The target is a thioesterase superfamily protein from Flavobacteriia.

Target sequence: MIDTKLPVFEKKRTVTASEIDDLNHVNNVVYVQWAADVASEHWQTVGTPEMLENYGWIMLKHCIEYKKAAVLGDEILLRTQVGRATNVRYQRFIEIYNASSMDLLAKTTSDWCAIDKTGKPVKISQEIRDLFETL

Starting minibinder sequence: MKKYLVYPVEVEIKKDGKTYKSYDLFVMEKGSNEPKIIIPILDPDISKEEVEKLAKEVLEKLEQ

Predicted starting complex, target first:
């Protein structure tokens, strides 16, 4: 669960026509794409140039709970915060809101693994944890 | 000269008090941290071995 007493990364975006299914609702897989995109943007915002060059992230699994549909032209507020870490996995929370109504549209919990330039898993350093957790 | 990486992601979906499990295939361009395409697998009974085989087939088609 996101704890507003700790740093939260936020991003707004607008629903586009390419994201809408035949029922005029945002396709469910698009929420997963938004979650992955905001996680990447958070990393790109807090990571040092050296970290961004030397490390990447892959999602290992995620749980998503769908609450309410979004439609074309909705303004979306994405909020994300990291959670528990092990040596090899980092938990992330993402909440997706309609920015106008603040209705919760979906929420996710995901596990991520850090990788090096060759795609091999690496341990999550304390320096990386500090960047996500102290800002 | 491979341009892509395709891998399965375990997915748990919750809606209206119901839960089901499946996989998504994440299609990544090399050097990117976000997926280019996410392909949901609509077979709830697919095994990890089967989904890994499917990921390889998708990669082969992308690299043609």
């Amino acid at each position: 669960m996101i704890d507003t007493k700790l740093p939260v990364f936020e991003k707004k975006r607008t629903v586009t026509a390419s994201e809408i299914d035949d029922l005029n609702h945002v396709n469910n897989v698009v929420y997963v794409q938004w979650a992955a995109d905001v996680a990447s943007e958070h990393w790109q915002t807090v990571g040092t140039p050296e970290m961004l060059e030397n490390y990447g992230w892959i999602m290992l699994k995620h749980c998503i709970e769908y609450k309410k549909a979004a439609v074309l032209g909705d303004e979306i507020l994405l909020r994300t915060q990291v959670g528990r870490a092990t040596n090899v996995r980092y938990q992330r929370f993402i909440e997706i809101y309609n920015a106008s109504s603040m209705d919760l549209l979906a929420k996710t919990t995901s596990d991520w693994c850090a990788i090096d330039k060759t795609g091999k898993p690496v341990k999550i350093s304390q320096e990386i944890r500090d960047l996500f957790e102290t800002l | 000269m491979k341009k892509y990486l395709v891998y399965p992601v375990e997915v748990e979906i919750k809606k209206d008090g119901k839960t089901y499990k499946s996989y998504d295939l994440f299609v990544m361009e090399k050097g990117s941290n976000e997926p280019k395409i996410i392909i949901p697998i609509l077979d709830p009974d697919i095994s990890k071995e089967e989904v890994e085989k499917l990921a390889k087939e998708v990669l082969e088609k992308l690299e043609q």

All structures here are computer models, and every effect on binding is a prediction drawn from them, not a measurement.

## Candidate 1: P40Q

P40Q is predicted to impair binding severely. In the starting design, P40 sits on the binder's third strand and rests against V29 in a target helix. With glutamine there, the binder has no reliable modelled placement. A compact, nonpolar ring plausibly suits that valine better than a flexible amide does. The starting design remains the incumbent.

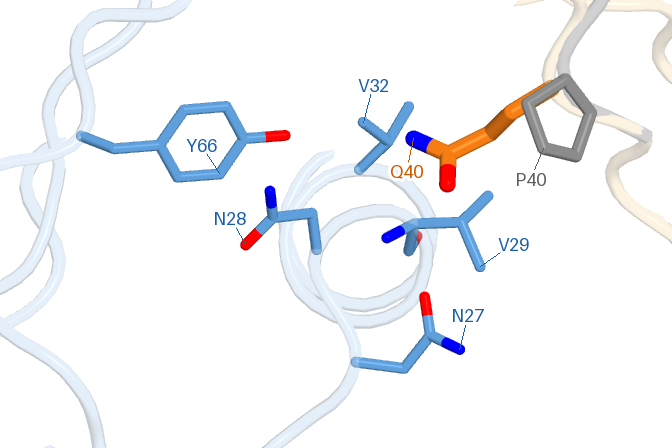
P40Q overlaid on the incumbent's pose, with the old side chain in gray, the new one in orange, and target residues including N28, V29 and V32 in blue. Only one of the repeated predictions is pictured each time, with dashes for its possible hydrogen bonds; the text goes by what most predictions agree on, which may be fewer bonds.

## Candidate 2: E34D

E34D is computed to be unfavorable and is dropped. E34, in a binder loop, lies against target D37 and S40 and hydrogen-bonds to the serine. Aspartate keeps a bond to S40 but puts its negative charge close to that of D37, so repulsion is a likely cause. Binder V11 also loses contact with target H62.

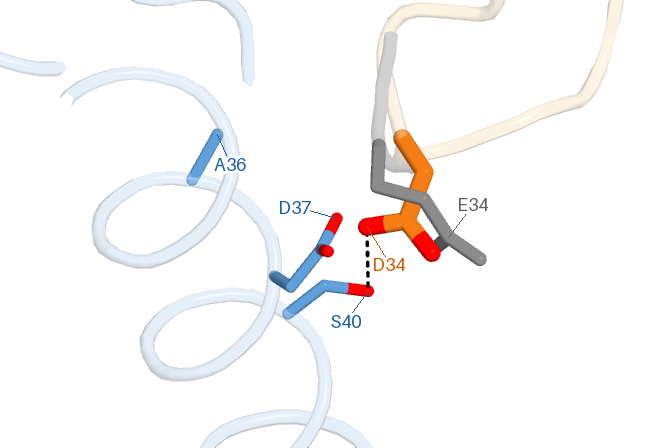
E34D beside target A36, D37 and S40.

## Candidate 3: I38D

I38D is expected to reduce affinity sharply and is not kept. I38, on the third strand, covers a helical patch formed by target V29, V32 and Q33. The aspartate variant yields no dependable bound arrangement. Burying a charge against valines would cost it its surrounding water and offer little in return.

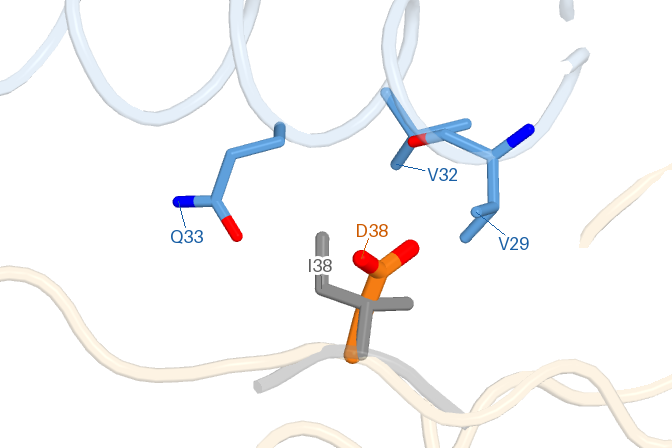
I38D placed on the incumbent's pose, near target V29, V32 and Q33.

## Candidate 4: P35Y

P35Y is predicted to be very harmful, so the incumbent stands. Binder P35 touches target A36, and its backbone hydrogen-bonds to target Q33. With tyrosine, the binder's position becomes uncertain. Proline may hold this loop in a useful shape, or the aromatic ring may simply be too large.

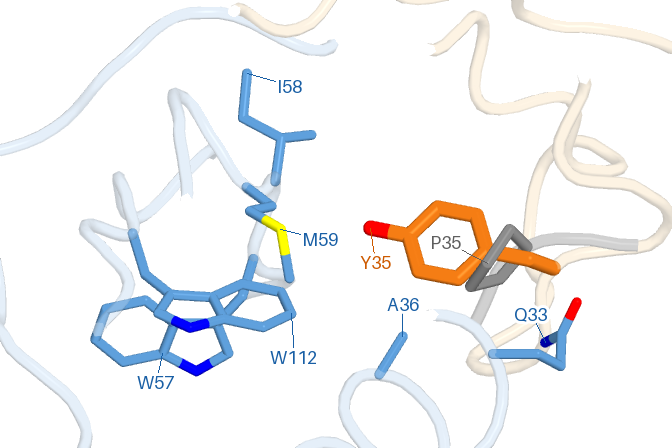
P35Y superimposed on the incumbent's pose, with target residues including Q33, A36 and M59.

## Candidate 5: I38Q

The I38Q variant is expected to be a much weaker binder and is set aside. It gives up isoleucine's fit against target V29, V32 and Q33, and no convincing complex emerges. Because glutamine is neutral, charge alone cannot explain the results at this position. The loss of a hydrophobic side chain would fit both.

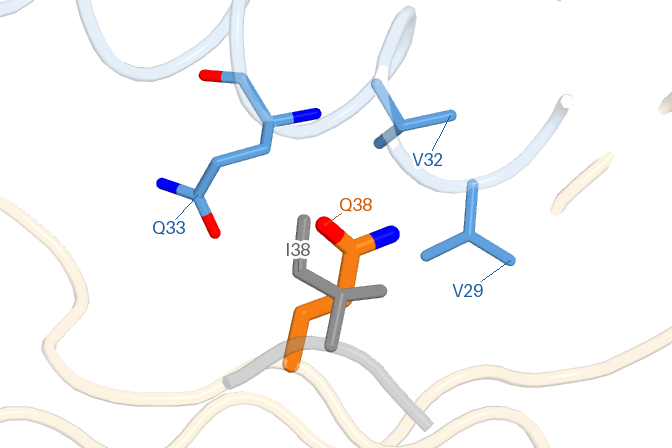
I38Q with target V29, V32 and Q33.

## Candidate 6: Y7Q

Y7Q is predicted to improve binding, and this candidate becomes the incumbent. On the binder's first strand, Y7 leans on target I58 and hydrogen-bonds to the backbone of target M59. Glutamine only grazes target I58, M59 and L60, and binder E34 stops resting against target D37. These contact losses do not explain the gain.

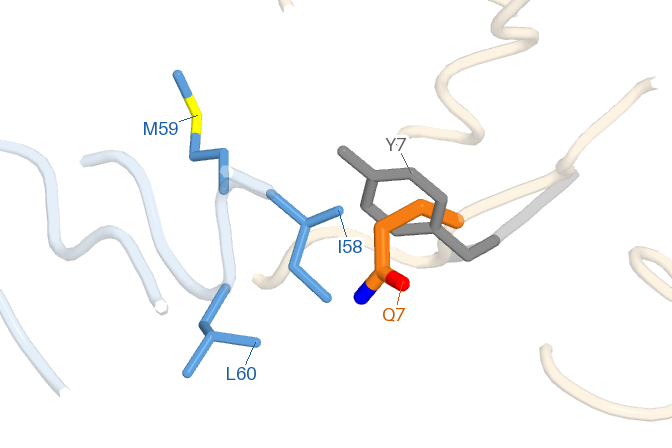
Y7Q alongside target I58, M59 and L60.

## Candidate 7: E12Q

E12Q is computed to be strongly unfavorable and is discarded. Binder E12 pairs the first strand with a target strand, through backbone hydrogen bonds to H62 and I64, and also contacts target C63. The glutamine variant has no trustworthy docked position. Glutamine could make the same backbone bonds, so the old contacts leave the size of the effect unexplained.

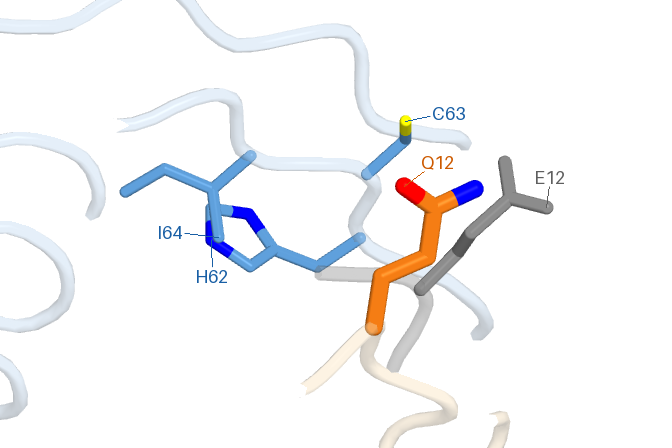
E12Q mapped onto the incumbent's pose, next to target H62, C63 and I64.

## Candidate 8: I13V

I13V is predicted to impair binding greatly, and isoleucine stays. This first-strand residue sits against target Y66. Valine is just one carbon smaller, yet the binder can no longer be placed with confidence. Isoleucine's extra reach may be needed to meet the aromatic ring.

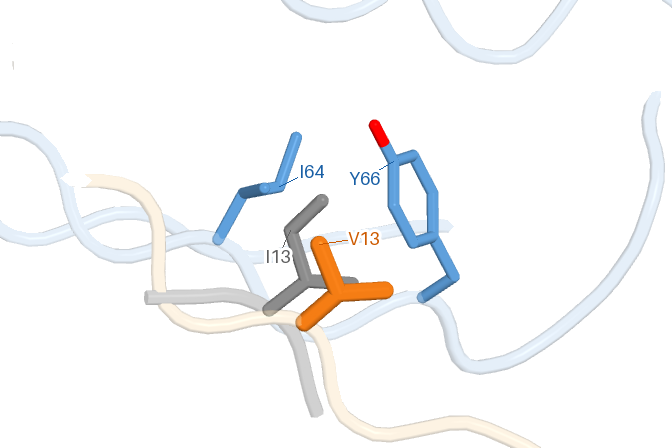
I13V near target I64 and Y66.

## Candidate 9: E34S

E34S is expected to enhance affinity and joins Y7Q in the incumbent. Glutamate touches and hydrogen-bonds to target S40, whereas serine bonds to target D37, including its backbone. Taken with E34D, this suggests that a small, neutral hydrogen-bond donor suits the acidic neighbor, while shortening the side chain without removing its charge does not help.

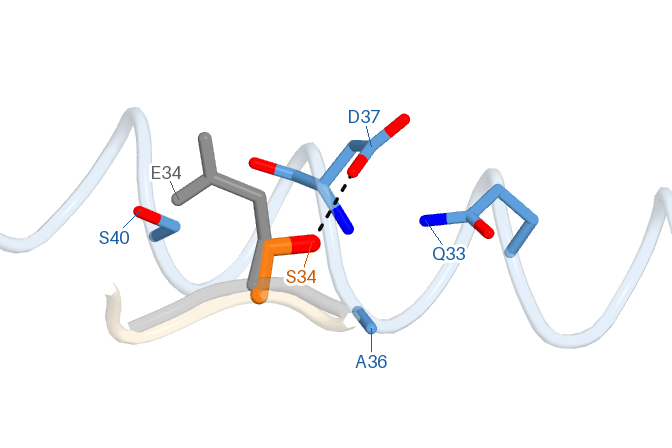
E34S with target Q33, A36, D37 and S40.

## Candidate 10: V9L

V9L is predicted to be harmful and is not carried forward. V9, on the first strand, nestles against target M59 and K61. Leucine keeps both and adds target L60. Elsewhere, binder Q7 gains a hydrogen bond to the target M59 backbone, while binder S34 loses its bond to the target D37 backbone. The extra bulk may disturb the fit beyond its own site.

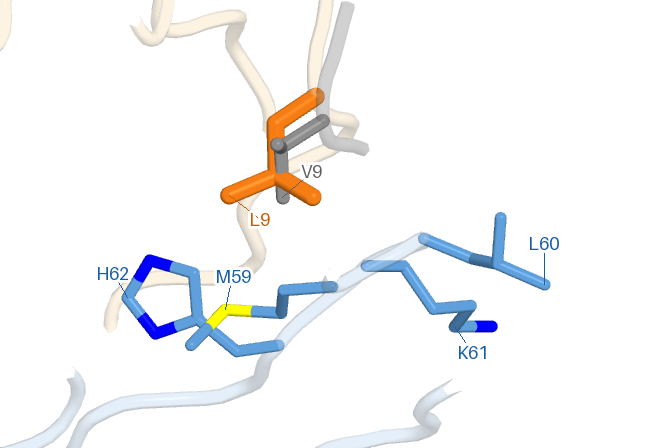
V9L beside target M59, L60, K61 and H62.

## Candidate 11: P40G

With P40G, the design is expected to be a far weaker binder, so proline is retained. Glycine removes the ring that meets target V29, and the models settle on no clear binding mode. Since glutamine also fares badly, proline's nonpolar surface, its backbone restraint or both probably matter.

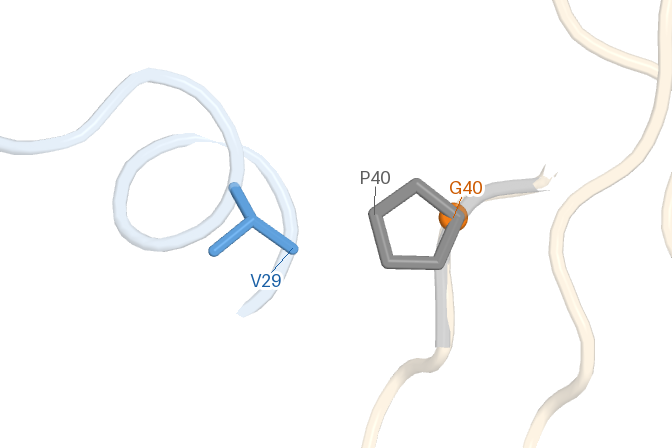
P40G overlaid on the incumbent's pose, by target V29.

## Candidate 12: E10L

E10L is predicted to be harmless but brings no clear gain, and the incumbent keeps glutamate. Either residue on the first strand makes backbone hydrogen bonds with target L60 and H62 and lies against target K61. Binder V11 loses its contact with H62 at no evident cost. Position 10 seems to contribute mainly through its backbone.

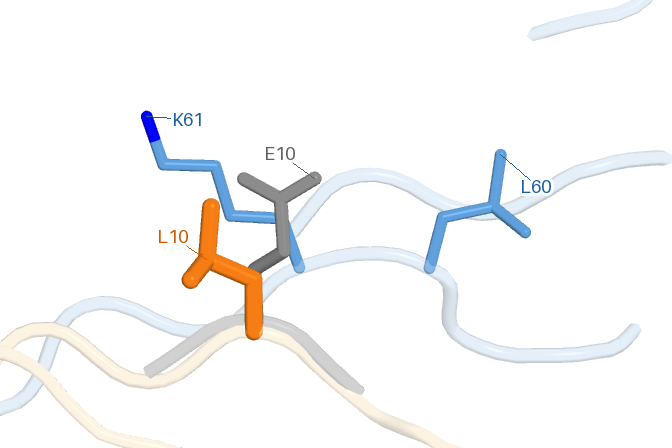
E10L next to target L60 and K61.

## Candidate 13: E12R

E12R is expected to reduce affinity drastically and is rejected. Where glutamate pairs with target H62 and I64 and touches C63, arginine leaves the complex poorly defined. Both a neutral and a positive replacement fare badly, hinting that the negative charge matters, although the contacts show no charged partner for it.

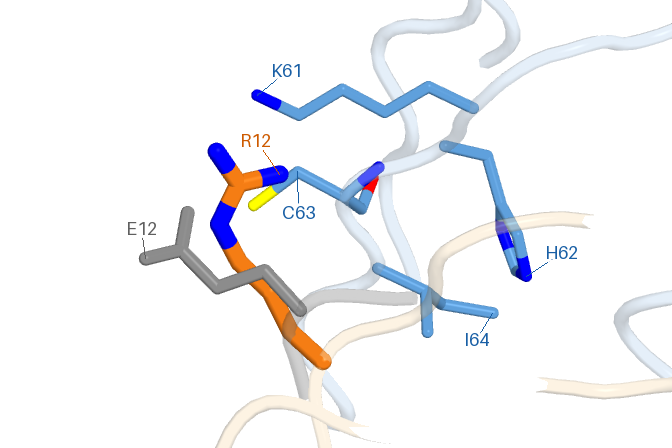
E12R set on the incumbent's pose, with target K61, H62, C63 and I64.

## Candidate 14: F26Q

F26Q is predicted to impair binding, so phenylalanine stays. From the binder's second strand, F26 contacts the hydrophobic target residues V32 and M59. Glutamine trades V32 for target I58, still touches M59 and hydrogen-bonds to its backbone.

The nearby loop changes partners too. Binder S34 loses its bonds to target D37, and binder N33 leaves the target W57 backbone for target W43 and the L52 backbone. Binder M28 also reaches target I115. The new contacts apparently do not repay those lost.

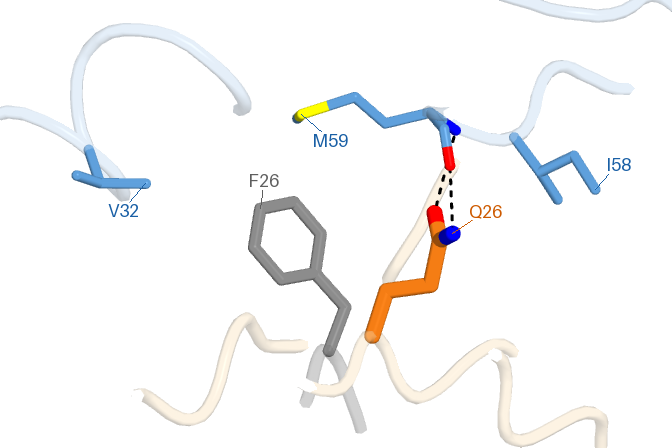
F26Q among target V32, I58 and M59.

## Candidate 15: D24W

D24W is computed to be favorable and enters the incumbent alongside Y7Q+E34S. D24, on the second strand, only brushes target V32 and H62. Tryptophan lies against target V29 and V32, the valines that binder I38 also meets. Covering them with a broad ring instead of an acid likely outweighs the lost contacts of binder V11 with target H62 and binder K14 with target C63.

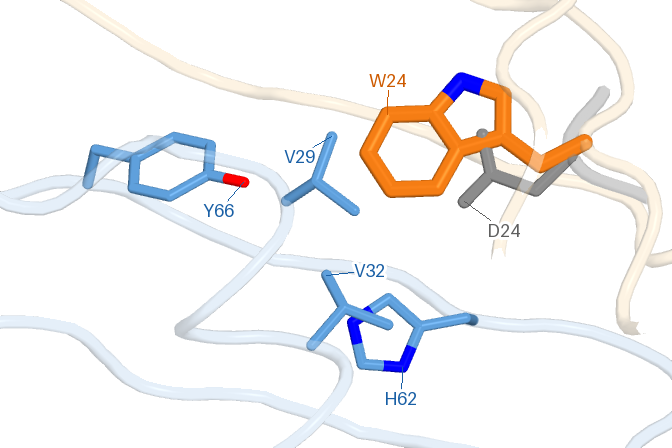
D24W with target V29, V32, H62 and Y66.

## Candidate 16: I13S

I13S is predicted to be highly harmful and is dropped. Isoleucine presses against target Y66, but serine hardly reaches it or target I64, and the binder shifts. Binder K14 loses its backbone pairing with Y66 while regaining target C63. Binder W24 leaves target V29 for M59 and H62, and binder N33 loses its bond to the target W57 backbone. As with I13V, the result suggests that a sufficiently long hydrophobic side chain anchors this end of the strand.

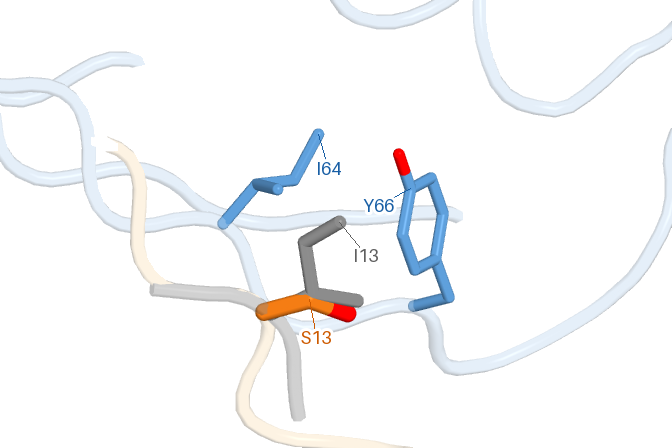
I13S beside target I64 and Y66.

## Candidate 17: Y20I

Y20I is computed to be roughly neutral and is not adopted. Neither residue at this second-strand position makes lasting contact with the target, which probably explains the tolerance. Binder K14 regains contact with target C63, without a clear benefit.

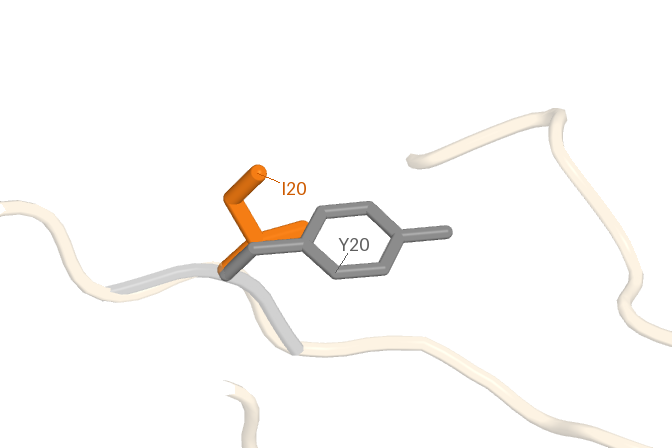
Y20I, with no target residue close enough to be drawn.

## Candidate 18: I38W

I38W is expected to reduce affinity greatly, leaving the incumbent in place. Tryptophan keeps target V32 but exchanges V29 and Q33 for M59, which binder F26 gives up for target I58. Binder N33 and S34 lose their bonds to the backbones of target W57 and D37. New contacts from binder V11 to target H62 and binder K30 to the target T118 backbone do not compensate. With the polar variants in mind, this site appears to need isoleucine's size as well as its hydrophobicity.

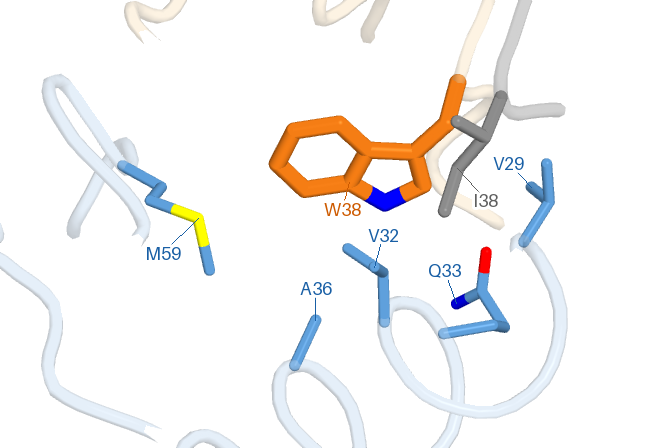
I38W with target V29, V32, Q33, A36 and M59.

## Candidate 19: S47T

S47T is predicted to leave binding about the same, so serine stays. The position lies in a binder loop, where neither side chain engages the target consistently.

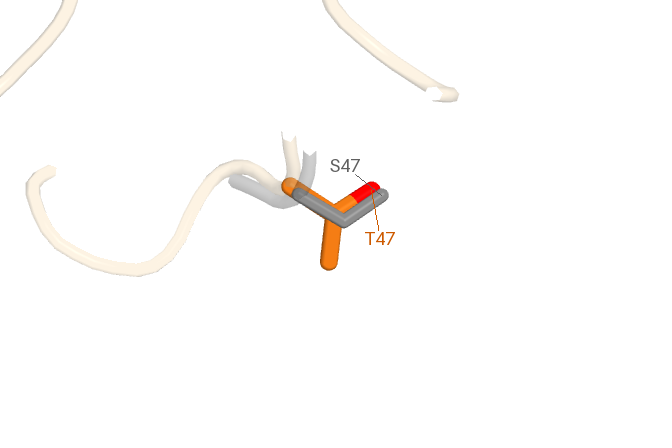
S47T, with no target residue near enough to appear.

## The final design

The best design carries Y7Q+E34S+D24W and is expected to be a much stronger binder than the starting one. Its interface is modelled with confidence.

Final sequence: MKKYLVQPVEVEIKKDGKTYKSYWLFVMEKGSNSPKIIIPILDPDISKEEVEKLAKEVLEKLEQ

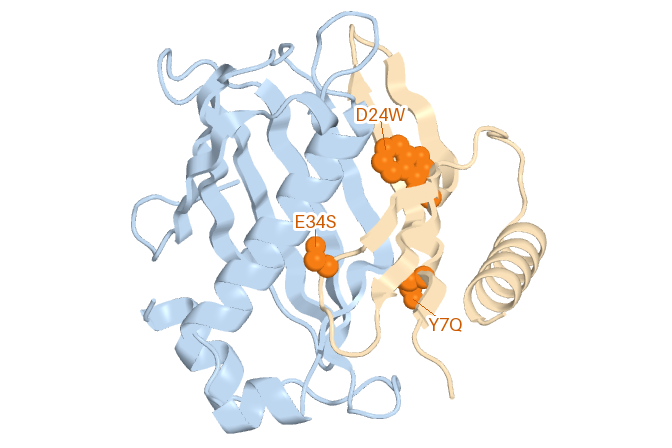
The final complex, with the target in pale blue, the binder in pale orange and the side chains changed by Y7Q+E34S+D24W as orange spheres.

## What this target wants from a binder

The predictions favor a binder that pairs a strand with the target's L60 to Y66 segment, through the backbones of binder E10, E12 and K14. Side chains along this strand still matter. Position 10 accepts leucine, but position 12 prefers glutamate to glutamine or arginine. Position 13 favors isoleucine against target Y66, with smaller residues doing far worse. Valine is preferred to leucine at position 9, and glutamine to tyrosine at position 7, the latter for no evident reason.

They also favor well-fitted hydrophobic cover over target V29, V32 and M59, supplied by binder W24, F26, I38 and P40. Tryptophan helps at position 24, where the original acid makes little contact, but hurts at position 38, where isoleucine already fits. In the binder's loop, the models favor proline at position 35 and a small, neutral hydrogen-bond donor at position 34, facing target D37.

On these predictions, the things to avoid are an acid close to target D37, polar residues at binder positions 13, 26 and 38, extra bulk at 9 or 38, and replacement of binder P35 or P40.